# Nanobody design against an archaeal thioredoxin

This site on archaeal thioredoxin sets an exposed tryptophan beside several acidic side chains. A binder has to cover a large aromatic ring while giving the nearby carboxylates partners for the water they lose. All structures and binding outcomes here are computer predictions, with no laboratory measurement behind them.

Target: MAYKTLTPDNFTNLVNDSKVPVIIDFFADWCGPCKLMTPIFDKLSNVYDGKLNFLKLDTDAHPELAGRFSVQGIPSLIVLNNGSEVGRIVGFAPEQILKQRIDSIIKGL

Starting nanobody: DVQLQASGGGSVQAGGSLRLSCVASQNIVPFKAMGWYRQVPGSQRERVALIYDDNTKYAGSVEGRFTISRDNAKNSIYLQMNNLKPEDSAVYYCRAMGDFSYWGQGTQVTVSS

Predicted structure:
Amino acid sequence: MAYKTLTPDNFTNLVNDSKVPVIIDFFADWCGPCKLMTPIFDKLSNVYDGKLNFLKLDTDAHPELAGRFSVQGIPSLIVLNNGSEVGRIVGFAPEQILKQRIDSIIKGL
Amino acid sequence: DVQLQASGGGSVQAGGSLRLSCVASQNIVPFKAMGWYRQVPGSQRERVALIYDDNTKYAGSVEGRFTISRDNAKNSIYLQMNNLKPEDSAVYYCRAMGDFSYWGQGTQVTVSS
């Protein structure tokens, strides 16, 4: 799998110091739609290799870190560039739709 | 509107045991998940145990020593803490998770060498 697990301890290294934009999948273990999106997220992490770094954040394990992003529902994907949010996708979406939305967000970068 | 009451904390010597209880003001069956978290001053809350459906999950530092359990008839979850270590000293919180998330008030656990 090409995504990495985001925690408070590695946040600066994986997000703030990233040379490319990052996309963060906010999930919880009990969230059914989150589980359905995981294989799609993993596949897309290979499609965007070198262009967009894919990270996953367990919102239940790290509620204070998740709270910094005002995540109101899960799954949510949030794209950051140079440490700043540039877009988000809320809720489950099929692969084609998810790719289209990601491309739209990163096109203006 | 949901209130969670945590209890069972106290002082114990290393190697000892404690059992924490968390009682909800409402039926806990509708929640997707429940868990125990702990916090020492100056740090974020750390999840130590999670229960959802028939699944449990534990932090690596407590696995094999702590057991979360659920009693729907009493609207309660529990944390059995065995072989306690000084690094387990913290304020422990219970949490109910689903469409909304609710935190209990903390109960202090102090483990002395």

Numbering is sequential along each chain and follows no antibody scheme. At the start, binder K32, A33, Y52 and M97 surround target W30, while binder K57, R47 and R95 form salt bridges with target D29, D58 and D60, respectively. Every mutation is in the binder and is made to the working design, the best so far.

Design 1. K32F replaces a CDR1 lysine that lies against target W30. The change is predicted to weaken binding. The model finds no reliable pose, perhaps because a rigid ring fits poorly where the flexible lysine sat. The starting sequence remains the working design.

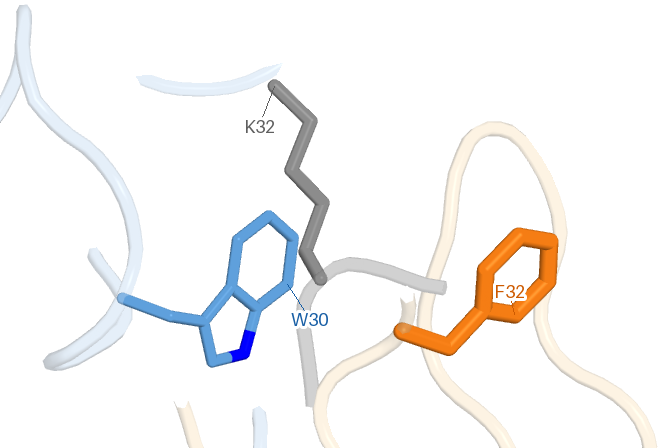
K32F is overlaid on the earlier pose beside target W30, with the old side chain gray, the new one orange and target residues blue. Dashes in these pictures mark polar contacts in a single prediction; the discussion ignores those that don't recur across predictions.

Design 2. P30K+Y52W changes a CDR1 proline with no stable target contact and a CDR2 tyrosine resting on target D29 and W30. This is a better predicted binder and becomes the working design. Binder W52 meets the same two residues, while binder K30 makes no lasting contact. The broader indole may cover the site more fully, though the two mutations are not tested separately.

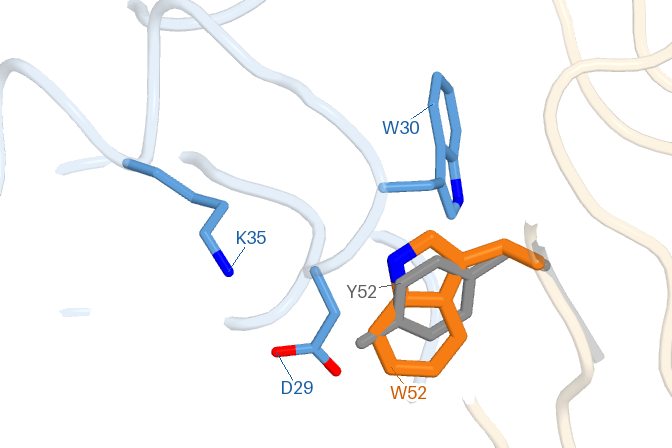
Y52W is shown with target D29, W30 and K35.

Design 3. K32A+W52Y trims the lysine on target W30 and returns the tryptophan on target D29 and W30 to tyrosine. Predicted binding weakens greatly, and no dependable pose emerges. Both mutations take surface away from around the target's indole, which may leave too little to hold it.

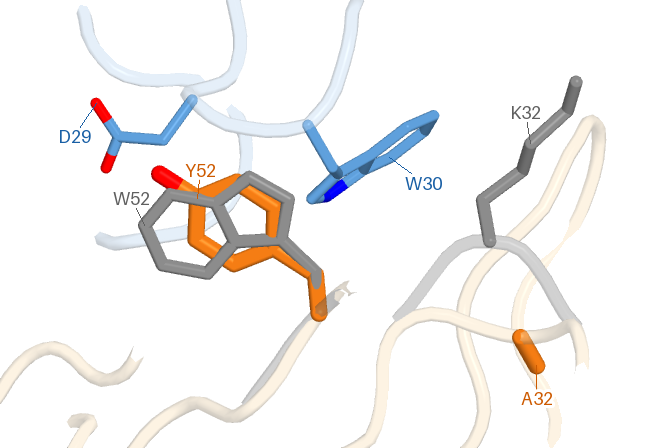
K32A+W52Y is overlaid on the earlier pose near target D29 and W30.

Design 4. K32A+D54E+F100G trims the same lysine and changes two residues without stable contacts, in CDR2 and CDR3. It is a much poorer predicted binder, with no settled pose. Suspicion falls on K32A, which is shared with design 3 and alone alters a direct contact, but it is not isolated.

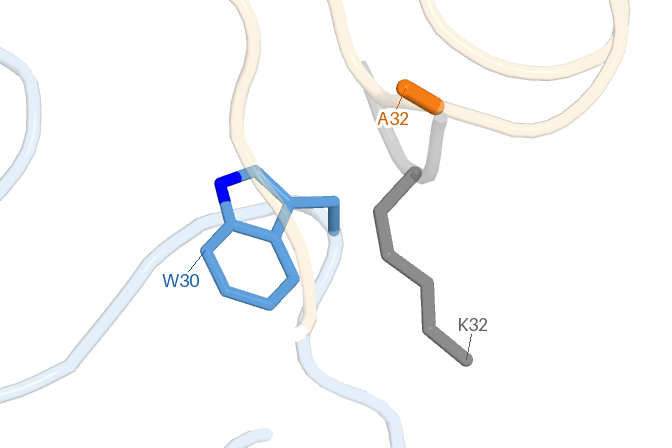
K32A is shown beside target W30.

Design 5. L50M changes a CDR2 leucine that only grazes target D29 and D60. It is predicted to strengthen binding and is carried forward. The methionine lies against both aspartates, and binder K57 gains a salt bridge to target D58, although binder M97 leaves target W30. An unbranched, flexible chain probably reaches this surface more easily than leucine does.

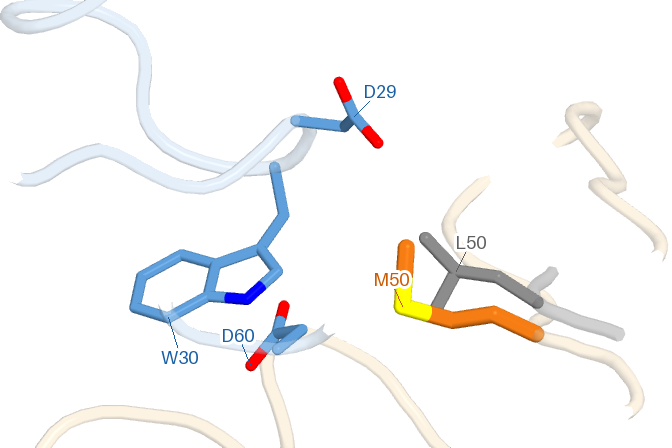
L50M is shown with target D29, W30 and D60.

Design 6. K57N+R95H+M97D alters the CDR2 lysine paired with target D29 and D58, and the CDR3 arginine and methionine that meet target D60. The result is a far poorer predicted binder that the model cannot place reliably. Removing two positive charges and adding a negative one probably works against this acidic surface.

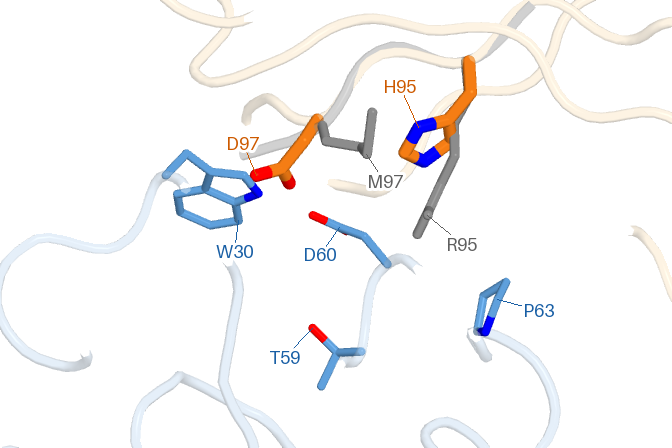
R95H and M97D are overlaid on the earlier pose near target W30, T59, D60 and P63.

Design 7. M50I replaces the methionine lying against target D29 and D60. The mutation is predicted to weaken binding. Isoleucine only brushes target W30 and D60, and the bridge from binder K57 to target D58 disappears. The shorter, branched chain seems unable to reproduce methionine's contacts in this arrangement.

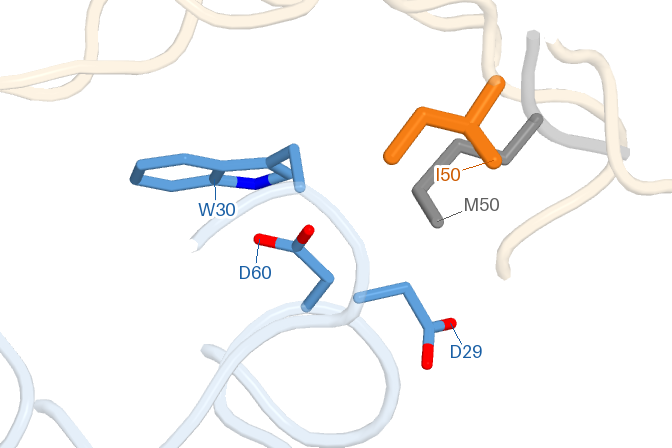
M50I is shown with target D29, W30 and D60.

Design 8. M50K+R95K puts lysine in place of that methionine and of the arginine paired with target D60. Predicted binding is much weaker, and the pose becomes uncertain. Positive charge alone appears insufficient. Lysine may miss the geometry of arginine's broad guanidinium group, or a charge at binder position 50 may be costly to bury.

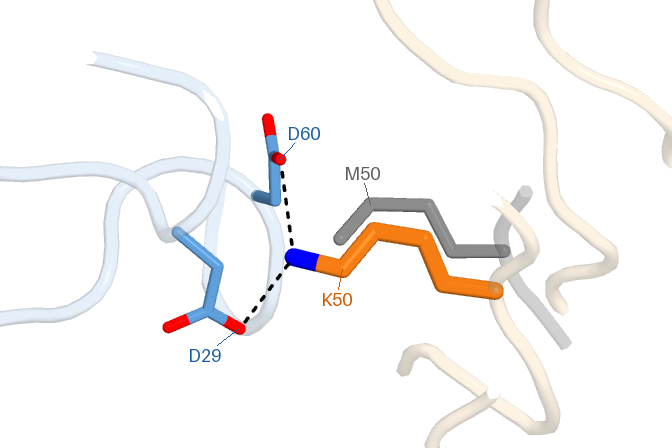
M50K is shown with target D29 and D60.

Design 9. A33I+K57S+R95W enlarges the CDR1 alanine against target W30 and replaces the residues bridging to target D29, D58 and D60. This is a much poorer predicted binder, lacking a credible pose. Lost charge pairing and added bulk are both plausible causes.

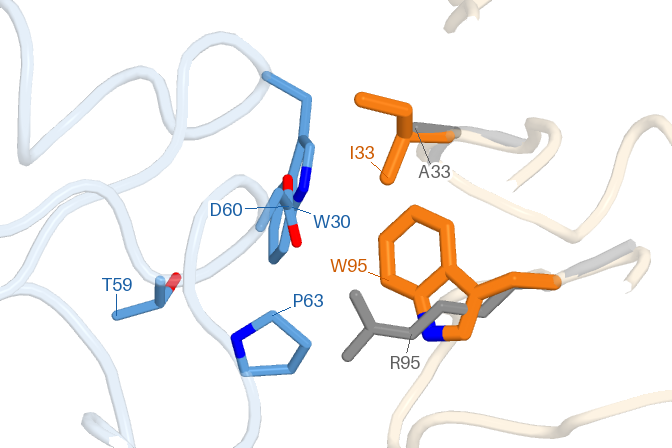
A33I and R95W are overlaid on the earlier pose near target W30, T59, D60 and P63.

Design 10. A33Y+W52Y+M97L changes the alanine on target W30, the tryptophan on target D29 and W30, and the methionine on target D60. The set is predicted to weaken binding sharply, and no pose is convincing. The salt-bridging residues are all retained, so shape is the likelier problem, perhaps a tyrosine crowding the space that alanine occupied.

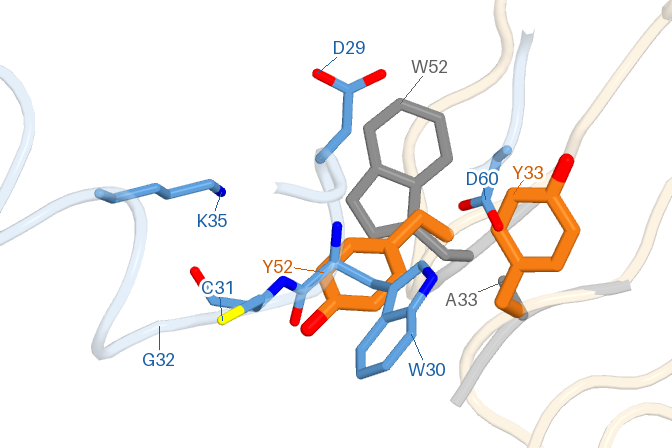
A33Y and W52Y are overlaid on the earlier pose near target D29, W30, C31, G32, K35 and D60.

Design 11. F100G removes a CDR3 ring that has no stable target contact. Predicted binding is essentially unchanged, and design 5 remains the working design. The glycine makes no lasting contact either. The ring appears dispensable, so its removal alone is unlikely to explain design 4.

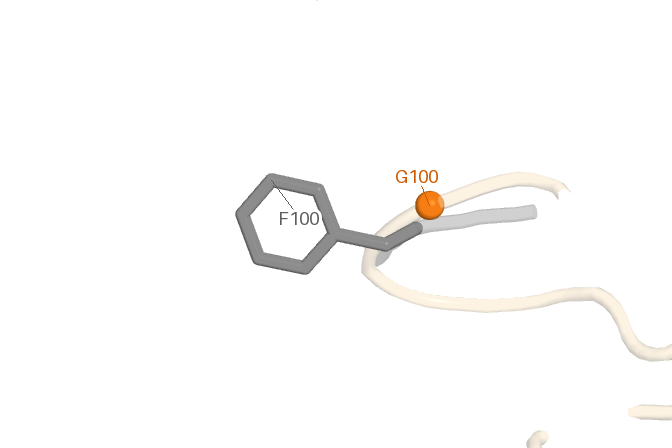
F100G is shown with no target residue close enough to draw.

Design 12. M50F+R95Y+G98E changes the methionine on target D29 and D60, the arginine paired with target D60, and a CDR3 glycine grazing target W30. Binding is predicted to be far weaker, with no trustworthy pose. Two rigid rings, a lost cation and an added carboxylate could each conflict with the target's aspartates.

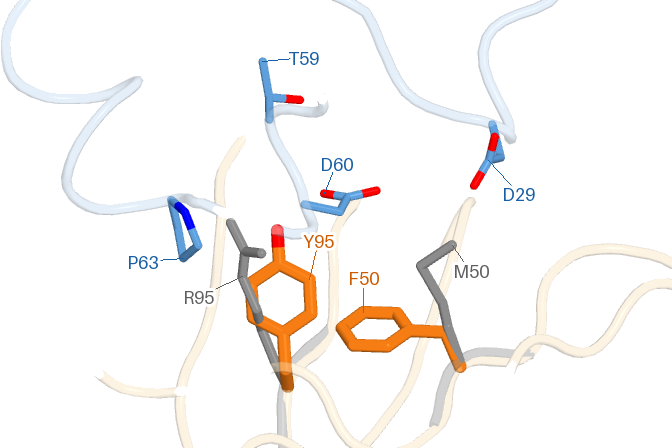
M50F and R95Y are overlaid on the earlier pose near target D29, T59, D60 and P63.

Design 13. A33F+K57N replaces the alanine against target W30 and the lysine bridging to target D29 and D58. It is a much poorer predicted binder, and its placement is unresolved. As in designs 9 and 10, a larger residue at binder position 33 may crowd the indole, though losing the lysine could also account for the result.

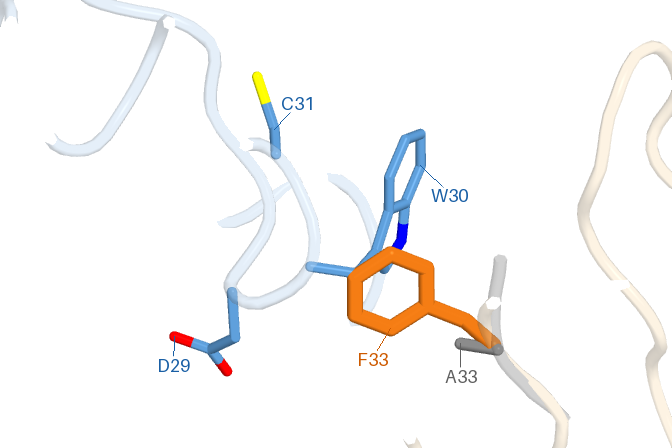
A33F is overlaid on the earlier pose near target D29, W30 and C31.

Design 14. K32S+F100G+S101F shortens the lysine on target W30 and changes two CDR3 residues without stable contacts. The combination is predicted to strengthen binding and becomes the working design. Binder S32 still meets target W30, G100 grazes target Q72, and F101 settles against target W30, V71, Q72 and I74. In the framework, binder R45 gains a salt bridge and a backbone hydrogen bond to target E64. Binder M97 shifts from target D60 to W30, M50 loses target D29, and K57 loses target D58. The new ring's largely nonpolar contacts are a plausible source of the gain and may make a small residue at binder position 32 affordable, but S101F is not tested alone.

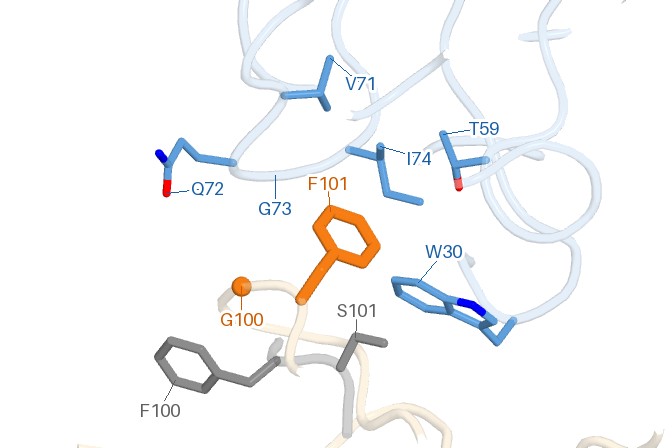
F100G and S101F are shown with target W30, T59, V71, Q72, G73 and I74.

Design 15. M50I+D54E+D99N changes the methionine now resting on target D60 and two aspartates without stable contacts, in CDR2 and CDR3. This is a better predicted binder and takes over as the working design. Binder I50 only skims target W30 and D60, E54 and N99 make no lasting contact, and F101 adds target G73. M50I may cost less than in design 7 because the target D29 and D58 contacts lost there are already gone. D99N removes a negative charge facing an acidic partner, which could help, but the contacts do not clearly explain the gain.

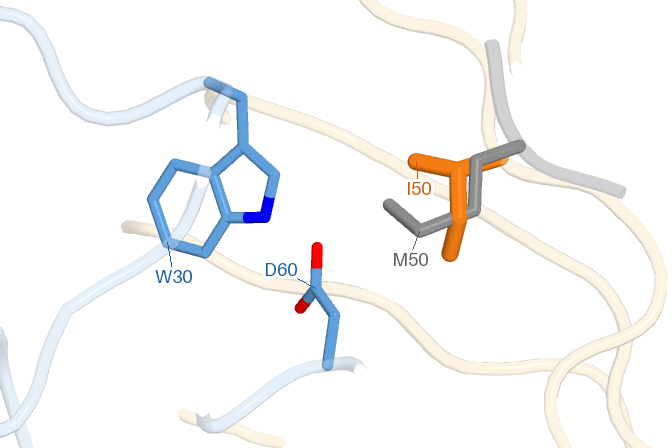
M50I is shown with target W30 and D60.

Design 16. G100S+F101Y changes the glycine grazing target Q72 and the phenylalanine against target W30 and V71 through I74. The pair is predicted to weaken binding greatly. Binder S100 still brushes target Q72, but Y101 keeps only target W30, and R95 loses a hydrogen bond to the backbone of target T59. The added hydroxyl may not suit the nonpolar patch, or serine may prevent a loop shape that glycine allows.

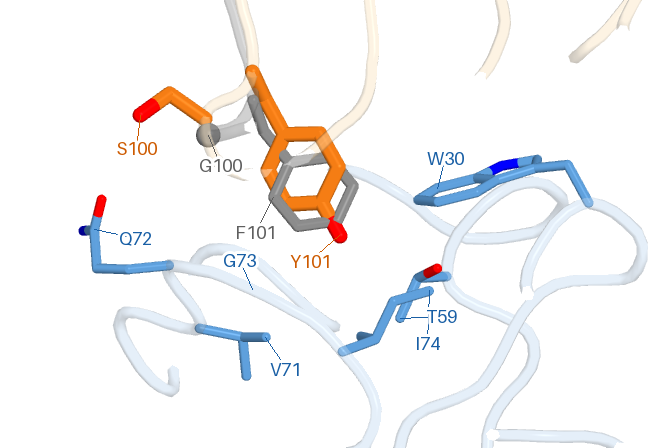
G100S+F101Y is shown with target W30, T59, V71, Q72, G73 and I74.

The best overall is design 15, which differs from the start by P30K+K32S+L50I+Y52W+D54E+D99N+F100G+S101F. It is a far better predicted binder than the starting nanobody, although confidence in its modelled interface is only moderate.

Final nanobody: DVQLQASGGGSVQAGGSLRLSCVASQNIVKFSAMGWYRQVPGSQRERVAIIWDENTKYAGSVEGRFTISRDNAKNSIYLQMNNLKPEDSAVYYCRAMGNGFYWGQGTQVTVSS

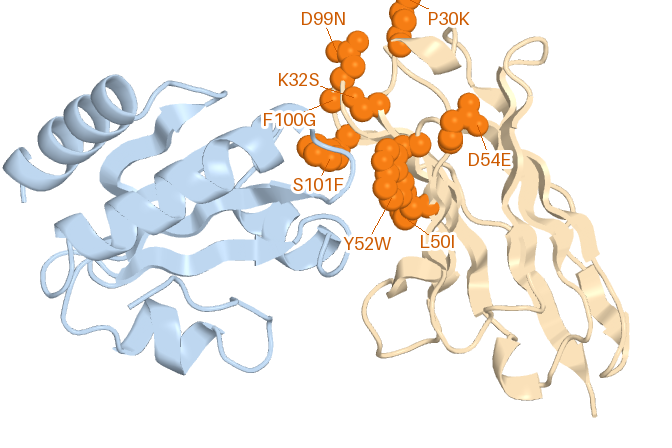
The final complex shows the target in pale blue and the binder in pale orange, with side chains that differ from the start as orange spheres.

The predictions favor enclosing target W30 with mixed side-chain sizes: small S32 and A33, flexible M97, and aromatic W52 and F101 on the binder. They favor phenylalanine at position 101, preceded by glycine, to reach target V71 through I74. Binder position 50 suits an aliphatic side chain, with the choice depending on the surrounding sequence.

For the acidic residues, the predictions favor keeping binder K57 on target D29, R47 on target D58, R95 on target D60 and R45 on target E64. Binder Y37, Q44 and W103 add framework contacts along target D60, P63 and E64, though no design varies them.

The predictions disfavor phenylalanine or alanine at binder position 32, bulk at 33, replacing K57 or R95, new acids at 97 or 98, and G100S+F101Y. Apart from K32F, these warnings come from combined mutations, so the cost of each one alone remains uncertain.